The starting design is a 71-residue, three-helix minibinder against a protoglobin domain-containing protein from Gammaproteobacteria. Its second helix lies across a largely hydrophobic surface of the target's helices, flanked by the other two. All structures and binding effects here are computed by a model, not measured.

Target sequence: MHSTMKTLLEQMRITEMEIDGRKRLLEFDNQDVAALLQCRTHVENRLDDIVETFYGIQTSNPDIASLIGDADTLERLENAQRRYIMDLFAGVYDLEYTNNRLRIGLVHKRIGVEPKFYLSAVYLLHSLLVKNITDAMGTSAERDRALLALDELIYFDVTLVFETYI

Starting binder: SSSESFRDFLRRLGRIARQIDNPDVWVAIMFLLPALLMMAASDDDDDDDDGGFTEEQFERILDILEEAANQ

The two are predicted to dock like this:
Amino acid sequence: MHSTMKTLLEQMRITEMEIDGRKRLLEFDNQDVAALLQCRTHVENRLDDIVETFYGIQTSNPDIASLIGDADTLERLENAQRRYIMDLFAGVYDLEYTNNRLRIGLVHKRIGVEPKFYLSAVYLLHSLLVKNITDAMGTSAERDRALLALDELIYFDVTLVFETYI
Amino acid sequence: SSSESFRDFLRRLGRIARQIDNPDVWVAIMFLLPALLMMAASDDDDDDDDGGFTEEQFERILDILEEAANQ
């Protein structure tokens, strides 16, 4: 078990200045925050469909359906996904948000999920969000701005998760 | 067979996961599922790291999750 890695990551403090510097590199600013907040209700209204589609894809395999098909396991997975998705649109991308993403990365590294698998899963989730935001907002300037902001935030998340691998 | 080994892994994962109450671990399990589906869909199963998980990697995943469940 690699529990000391989680402790070391928390001891390797990331300051607000470091968070701000990383956001500047990704061009993530208050206009992006506003664009994500503008999506929030649209995503929330479609959240059940997004979650159902994600797990519908996974459970198309009978063995995975057997793994996660019991009500308690499925509920925990869906709640984790709902929380993960809604945090993307909550408009708060501070030290606490950053620490949460670092902890997610630490757990992935500890359990041996290779970066290619993490990125593939992020791609699937991103694809579902793009589809559902497009369905809600149409192919509009508002959607384009929201999708750009989402891309920037997802790369911010990915850079934090990759900190744990290096 | 590798199909039997994969199903055994999934059954053991399910038993361990029910004991986990750490939300961060549940997010990691959520992100693991597409990789498991990709492996289940492959007819060209590699026994090493080229395209999927080895049996040794499966055992490592289970050991780490079991330790997390006991905390």

On binder helix 2, V27 touches target I104, F31 sits among target Y84, H108, A121 and V122, and L33 rests against target Y55, Q58 and I68. Helix 1 covers target L67 and forms salt bridges with target D63 and D70. Binder F53, in a loop, meets target F117, while helix 3 leans on target I111.

## Mutant 1: I61M

I61M ranks better than the start and becomes the running best. Both side chains pack from helix 3 against target I111, so the contacts don't explain the gain. Flexible, unbranched methionine may simply fit more comfortably.

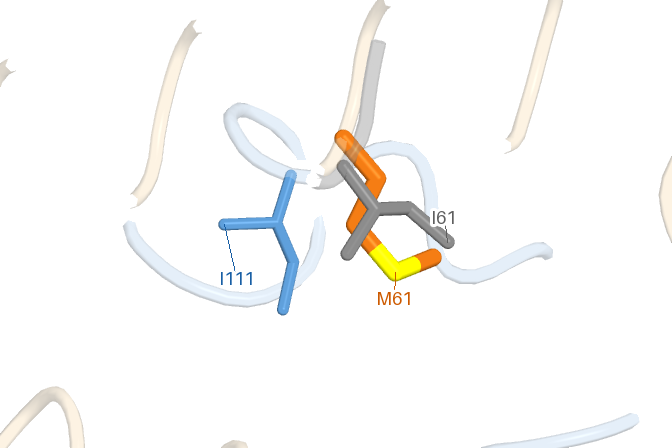
I61M beside target I111, with the old side chain gray, the new one orange and the target residue blue. The close-ups each come from a single predicted structure, whose polar contacts are dashed; the discussion ignores those that don't recur across predictions.

## Mutant 2: G52L

G52L leaves the ranking about level and is not kept. The loop glycine only grazes target F117, whereas leucine packs against it. Other contacts come and go, including the loss of binder R18's salt bridge to target D70, so the effects may cancel.

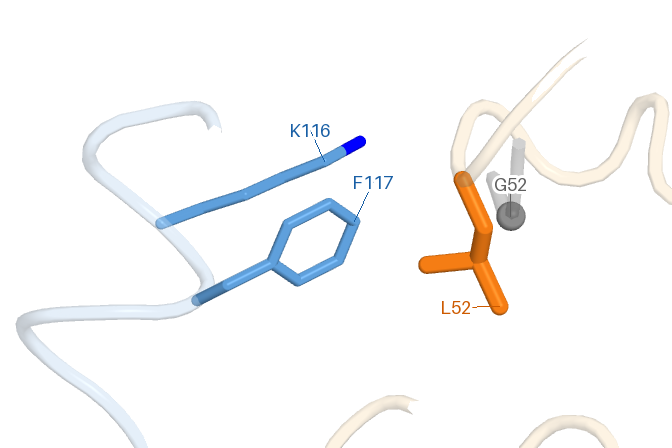
G52L with target K116 and F117.

## Mutant 3: L13K+A35V+Q57N

L13K+A35V+Q57N ranks far worse, and the model cannot place the binder reliably. In the running best, L13 covers target L67, A35 sits against target F117, and Q57 just brushes target E114. Lysine could put charge into a hydrophobic contact, or valine could crowd the ring, but neither is tested alone.

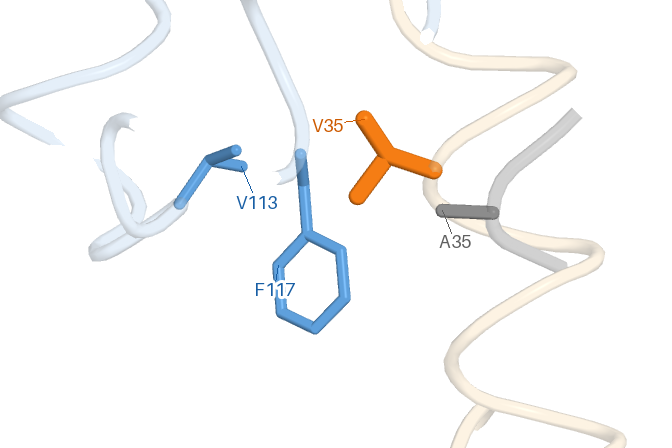
A35V with target V113 and F117.

## Mutant 4: V27A

V27A is predicted to diminish binding sharply, leaving no trustworthy pose. The valine projects from helix 2 onto target I104. Alanine lacks two of its methyl groups and probably leaves a gap in the middle of the interface.

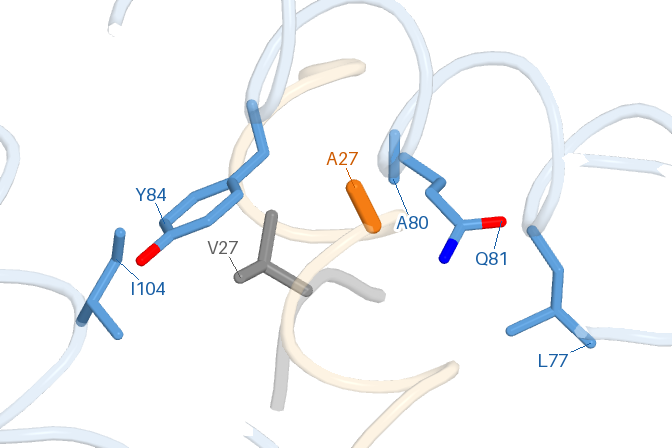
V27A laid onto the earlier design's pose, among target L77, A80, Q81, Y84 and I104.

## Mutant 5: L10F+V25A+L65R

With L10F+V25A+L65R, the modelled interface deteriorates badly and the docking becomes uncertain. Beforehand, L10 lies against target D63, V25 hardly reaches target V107, and L65 packs against target I111. A bulky ring on helix 1 or a charge on the hydrophobic face of helix 3 could be responsible, though the changes can't be separated.

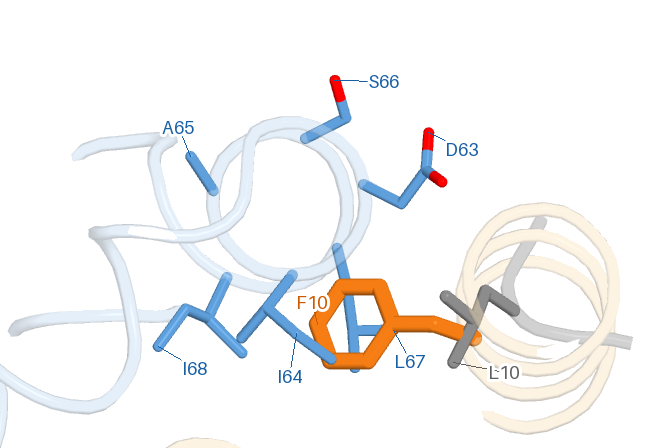
L10F laid onto the earlier design's pose, beside target residues D63 through I68.

## Mutant 6: L33A

L33A ranks far worse, with no dependable binding position. This helix 2 leucine spans target Y55, Q58, I68 and L77, linking several parts of the site. Alanine is presumably too short to bridge them.

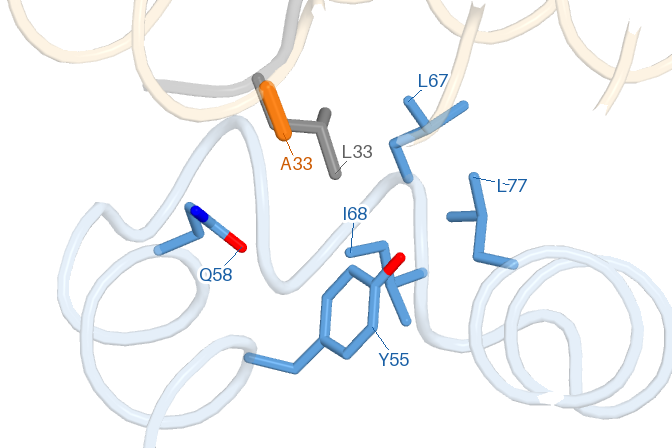
L33A with target Y55, Q58, L67, I68 and L77.

## Mutant 7: F31W

Predicted binding drops steeply with F31W, and the model no longer settles on a pose. Phenylalanine nestles among target Y84, H108, A121 and V122. Tryptophan is aromatic too, but its larger ring system likely exceeds the available room.

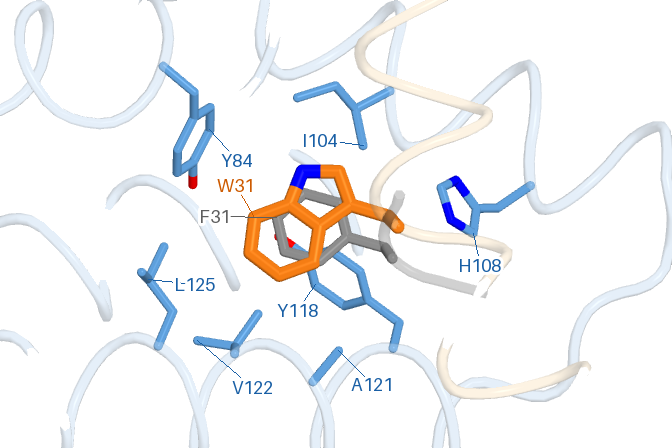
F31W surrounded by target Y84, I104, H108, Y118, A121, V122 and L125.

## Mutant 8: I64M+L65V

I64M+L65V ranks far below the running best. On helix 3, methionine keeps the isoleucine's contacts with target R110 and I111, but the shorter valine loses the leucine's hold on target I111. Binder L13 and L33 also shed contacts. Lost reach at position 65 is a plausible cause, although the pair doesn't isolate it.

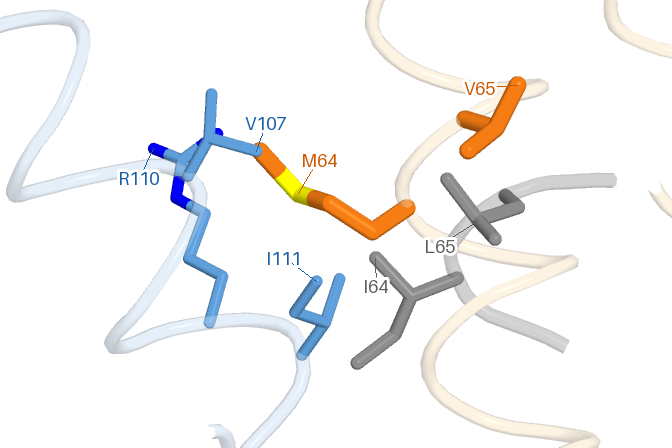
I64M+L65V with target V107, R110 and I111.

## Mutant 9: W26L+A41D

W26L+A41D is predicted to boost binding, and both changes join I61M in the running best. Near the start of helix 2, leucine keeps tryptophan's contacts with target R76 and L77 while trading target T73 for A80. At the far end, aspartate hydrogen-bonds to target N61, where alanine had no stable partner.

Binder A17 and R18 also gain backbone hydrogen bonds to target R76. The smaller leucine may let that region close up, but either change could supply the benefit.

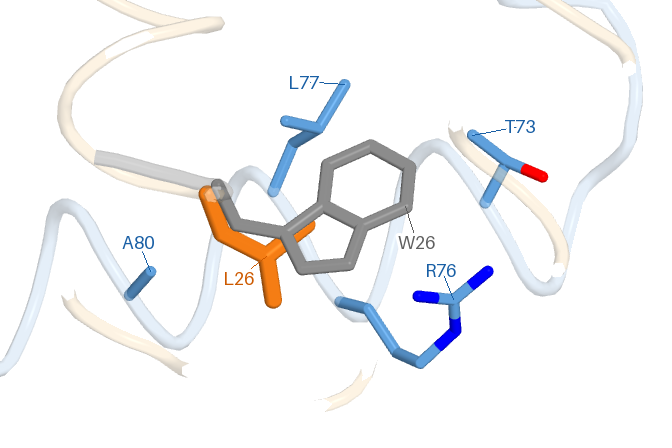
W26L with target T73, R76, L77 and A80.

## Mutant 10: A17D+I29V

The modelled interface deteriorates severely with A17D+I29V, and no reliable pose remains. In the running best, A17's backbone bonds to target R76 and I29 rests on target L77. Aspartate near arginine sounds attractive, but a backbone bond needs no charged side chain, and adding one may disturb it. Valine may also thin the packing on L77.

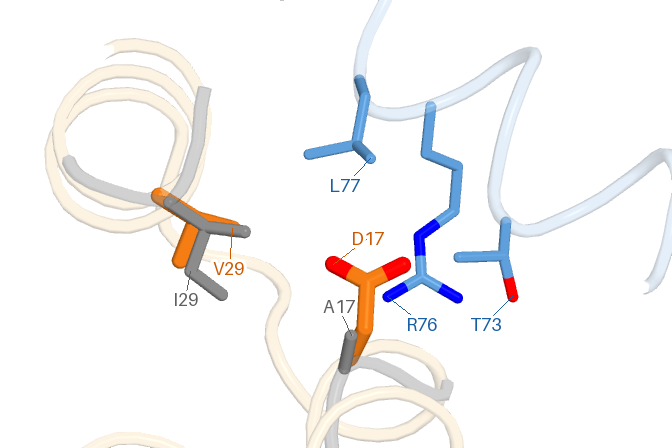
A17D+I29V with target T73, R76 and L77.

## Mutant 11: D50G

D50G makes essentially no difference to the ranking, so the running best stays. This loop position makes a backbone hydrogen bond to target K116 with either residue, which suggests the acidic side chain contributes little.

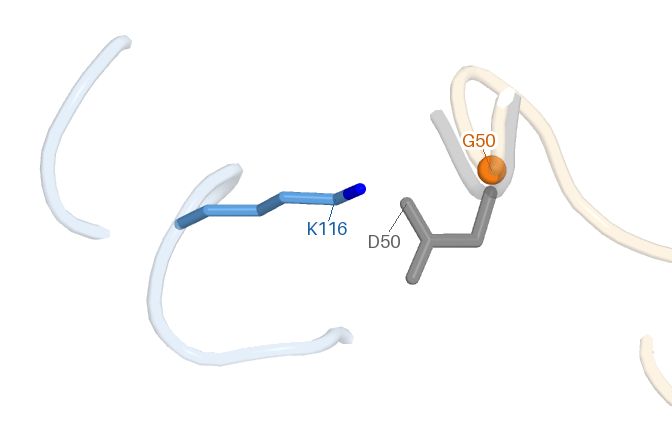
D50G beside target K116.

## Mutant 12: D24Y+D41P

D24Y+D41P is predicted to diminish binding greatly. D24 had a salt bridge to target R103 and a hydrogen bond to target N100. Tyrosine instead packs against target Y84, N100 and I104 and bonds to target D87. Proline gives up the bond to target N61 and may distort the end of helix 2. The new packing apparently cannot offset disturbing both ends of that helix.

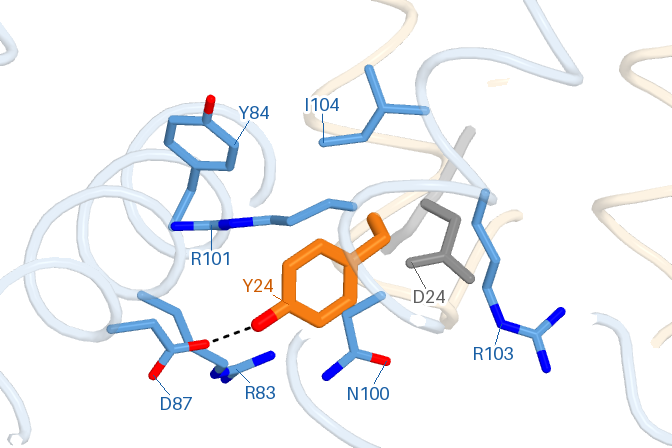
D24Y with target residues including Y84, D87, N100, R103 and I104.

## Mutant 13: R18E+P23T+D41L

R18E+P23T+D41L ranks worse. On helix 1, the salt bridge to target D70 gives way to two neighbouring negative charges, while leucine at 41 cannot hydrogen-bond to target N61. Threonine sits more firmly on target A80 than proline did, and binder E67 gains a salt bridge to target R110. The repulsion and lost bond probably outweigh those additions.

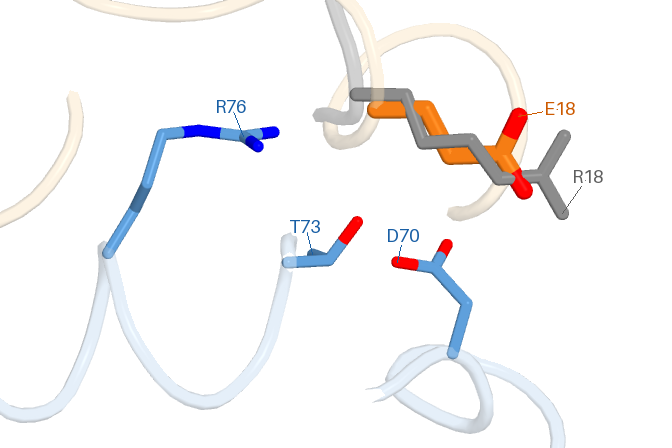
R18E with target D70, T73 and R76.

## Mutant 14: F53Y

The modelled interface improves with F53Y, which is carried forward. The loop phenylalanine packed against target V113 and F117. Tyrosine keeps F117, adds packing on target E114, and hydrogen-bonds to the backbone of target G112 and E114. Its hydroxyl likely satisfies exposed backbone groups in that target loop, enough to outweigh a few lost helix 2 contacts.

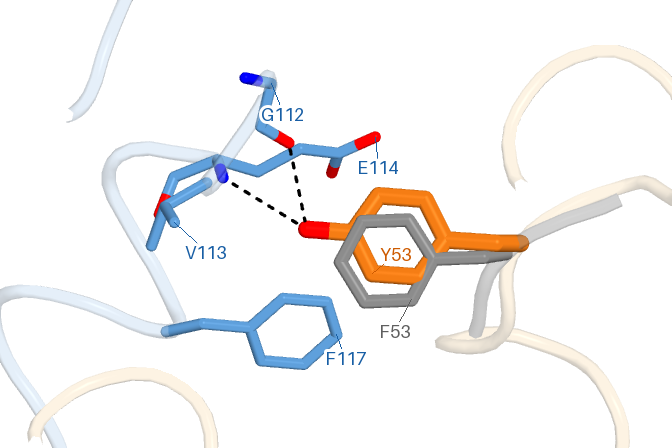
F53Y with target G112, V113, E114 and F117.

## Mutant 15: L37E

L37E ranks far worse. On helix 2, leucine contacts target I57 and N61. Glutamate leaves I57, touches target I64 and hydrogen-bonds to N61, while binder D41 loses its own bond to N61. The two acids may compete for one partner, and a carboxylate may be costly on this partly hydrophobic patch.

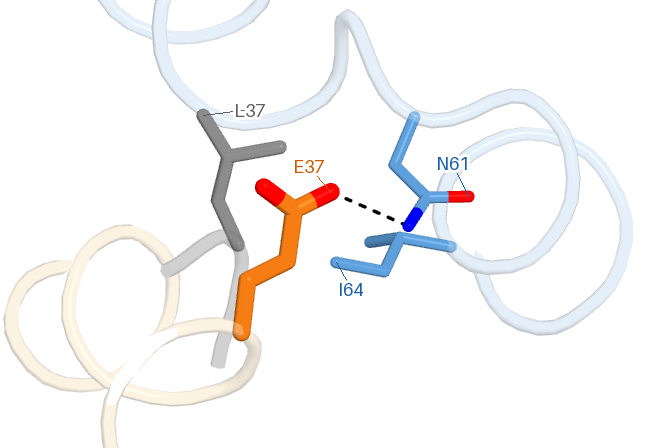
L37E with target N61 and I64, the old binder laid onto the new pose.

## Mutant 16: L33S

A large loss of binding is predicted for L33S. Leucine packs against target Y55 and Q58, but serine reaches only Q58, and binder L13 and F31 lose contacts as well. Together with L33A, this suggests the position needs a sizeable hydrophobic side chain.

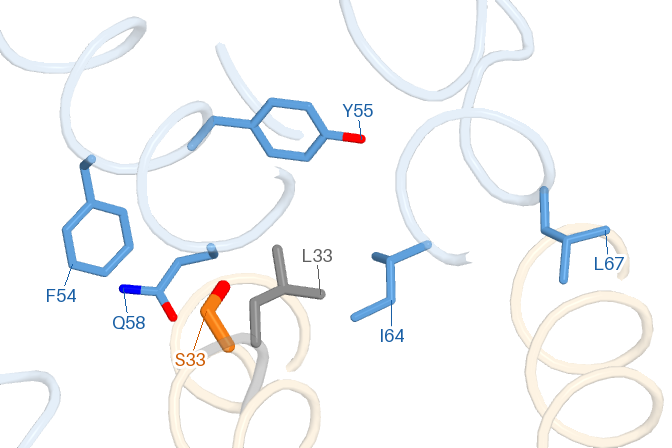
L33S with target F54, Y55, Q58, I64 and L67.

## Mutant 17: I20L+L37R+E66Q

I20L+L37R+E66Q ranks better and becomes the running best. Loop position 20 keeps its backbone bond to target R76, and position 66 on helix 3 has no lasting target contact either way. Arginine retains leucine's contacts with target I57 and N61, adds target Q58 and I64, and hydrogen-bonds to Q58.

Unlike glutamate, it may be long enough to pack with its stem while its tip finds a polar partner. That makes L37R the likeliest contributor, though it is not tested alone.

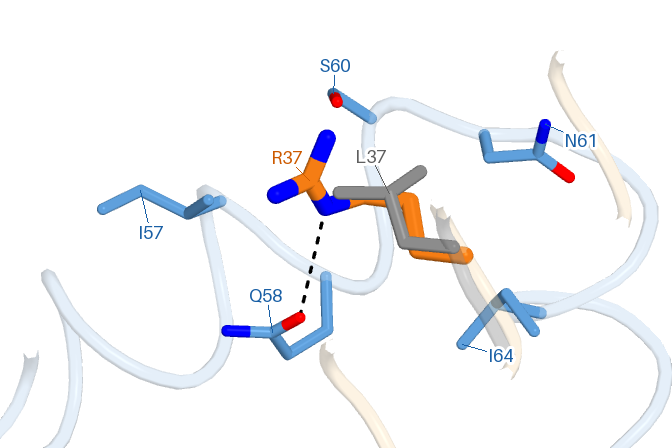
L37R with target I57, Q58, S60, N61 and I64.

## Mutant 18: R7K+M38V

Predicted binding holds about steady with R7K+M38V, and neither change is kept. On helix 1, lysine preserves arginine's salt bridge to target D63. M38 only skims target F117 in the running best, so valine's lack of contact probably costs little.

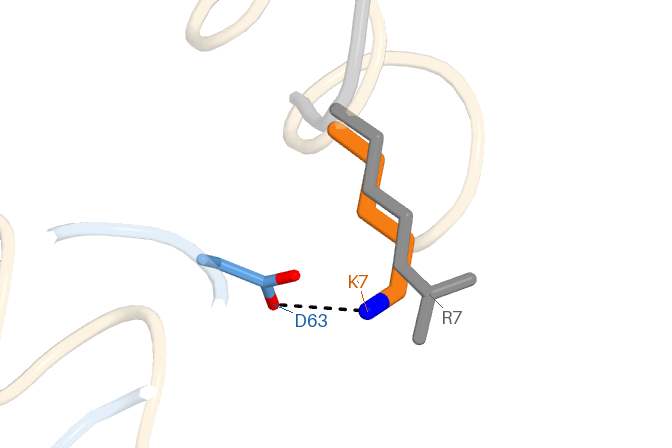
R7K beside target D63.

## What the predictions favor

The overall best design is mutant 17, which carries I20L+W26L+L37R+A41D+F53Y+I61M+E66Q. It ranks far better than the start, and its interface is predicted with confidence.

Final binder: SSSESFRDFLRRLGRIARQLDNPDVLVAIMFLLPALRMMADSDDDDDDDDGGYTEEQFERMLDILQEAANQ

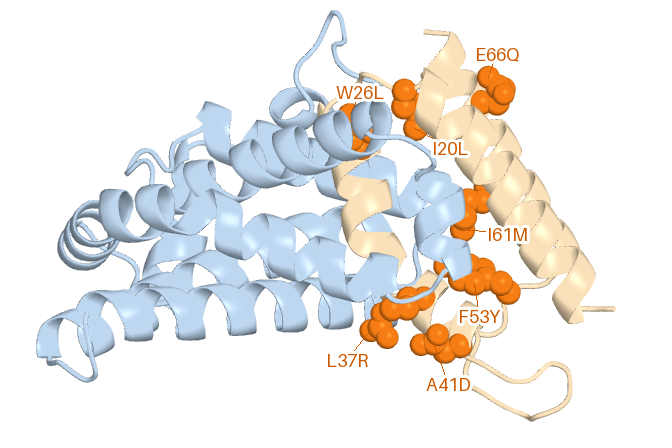
The whole final complex, with the target pale blue, the binder pale orange and side chains that differ from the start as orange spheres.

The predictions favor a closely fitted hydrophobic face on binder helix 2: valine at 27 against target I104, phenylalanine at 31 among target Y84, H108 and A121, and leucine at 33 against target Y55 and Q58. On the flanks, binder L13 covers target L67, and binder M61, I64 and L65 cover target I111.

Around that core, they favor matched polar groups, most clearly tyrosine at 53 for the backbone of target G112 and E114. Combined changes also support binder R37 for target Q58, binder D41 for target N61 and binder D24 for target R103, along with backbone bonds from positions 17, 18 and 20 to target R76. Either arginine or lysine at 7 appears to suit target D63.

They argue against shrinking binder positions 27 or 33, enlarging 31 to tryptophan, or placing glutamate at 37. Less directly, they also discourage an acid facing target D70, proline at 41, and charged or shortened side chains on the hydrophobic flanks.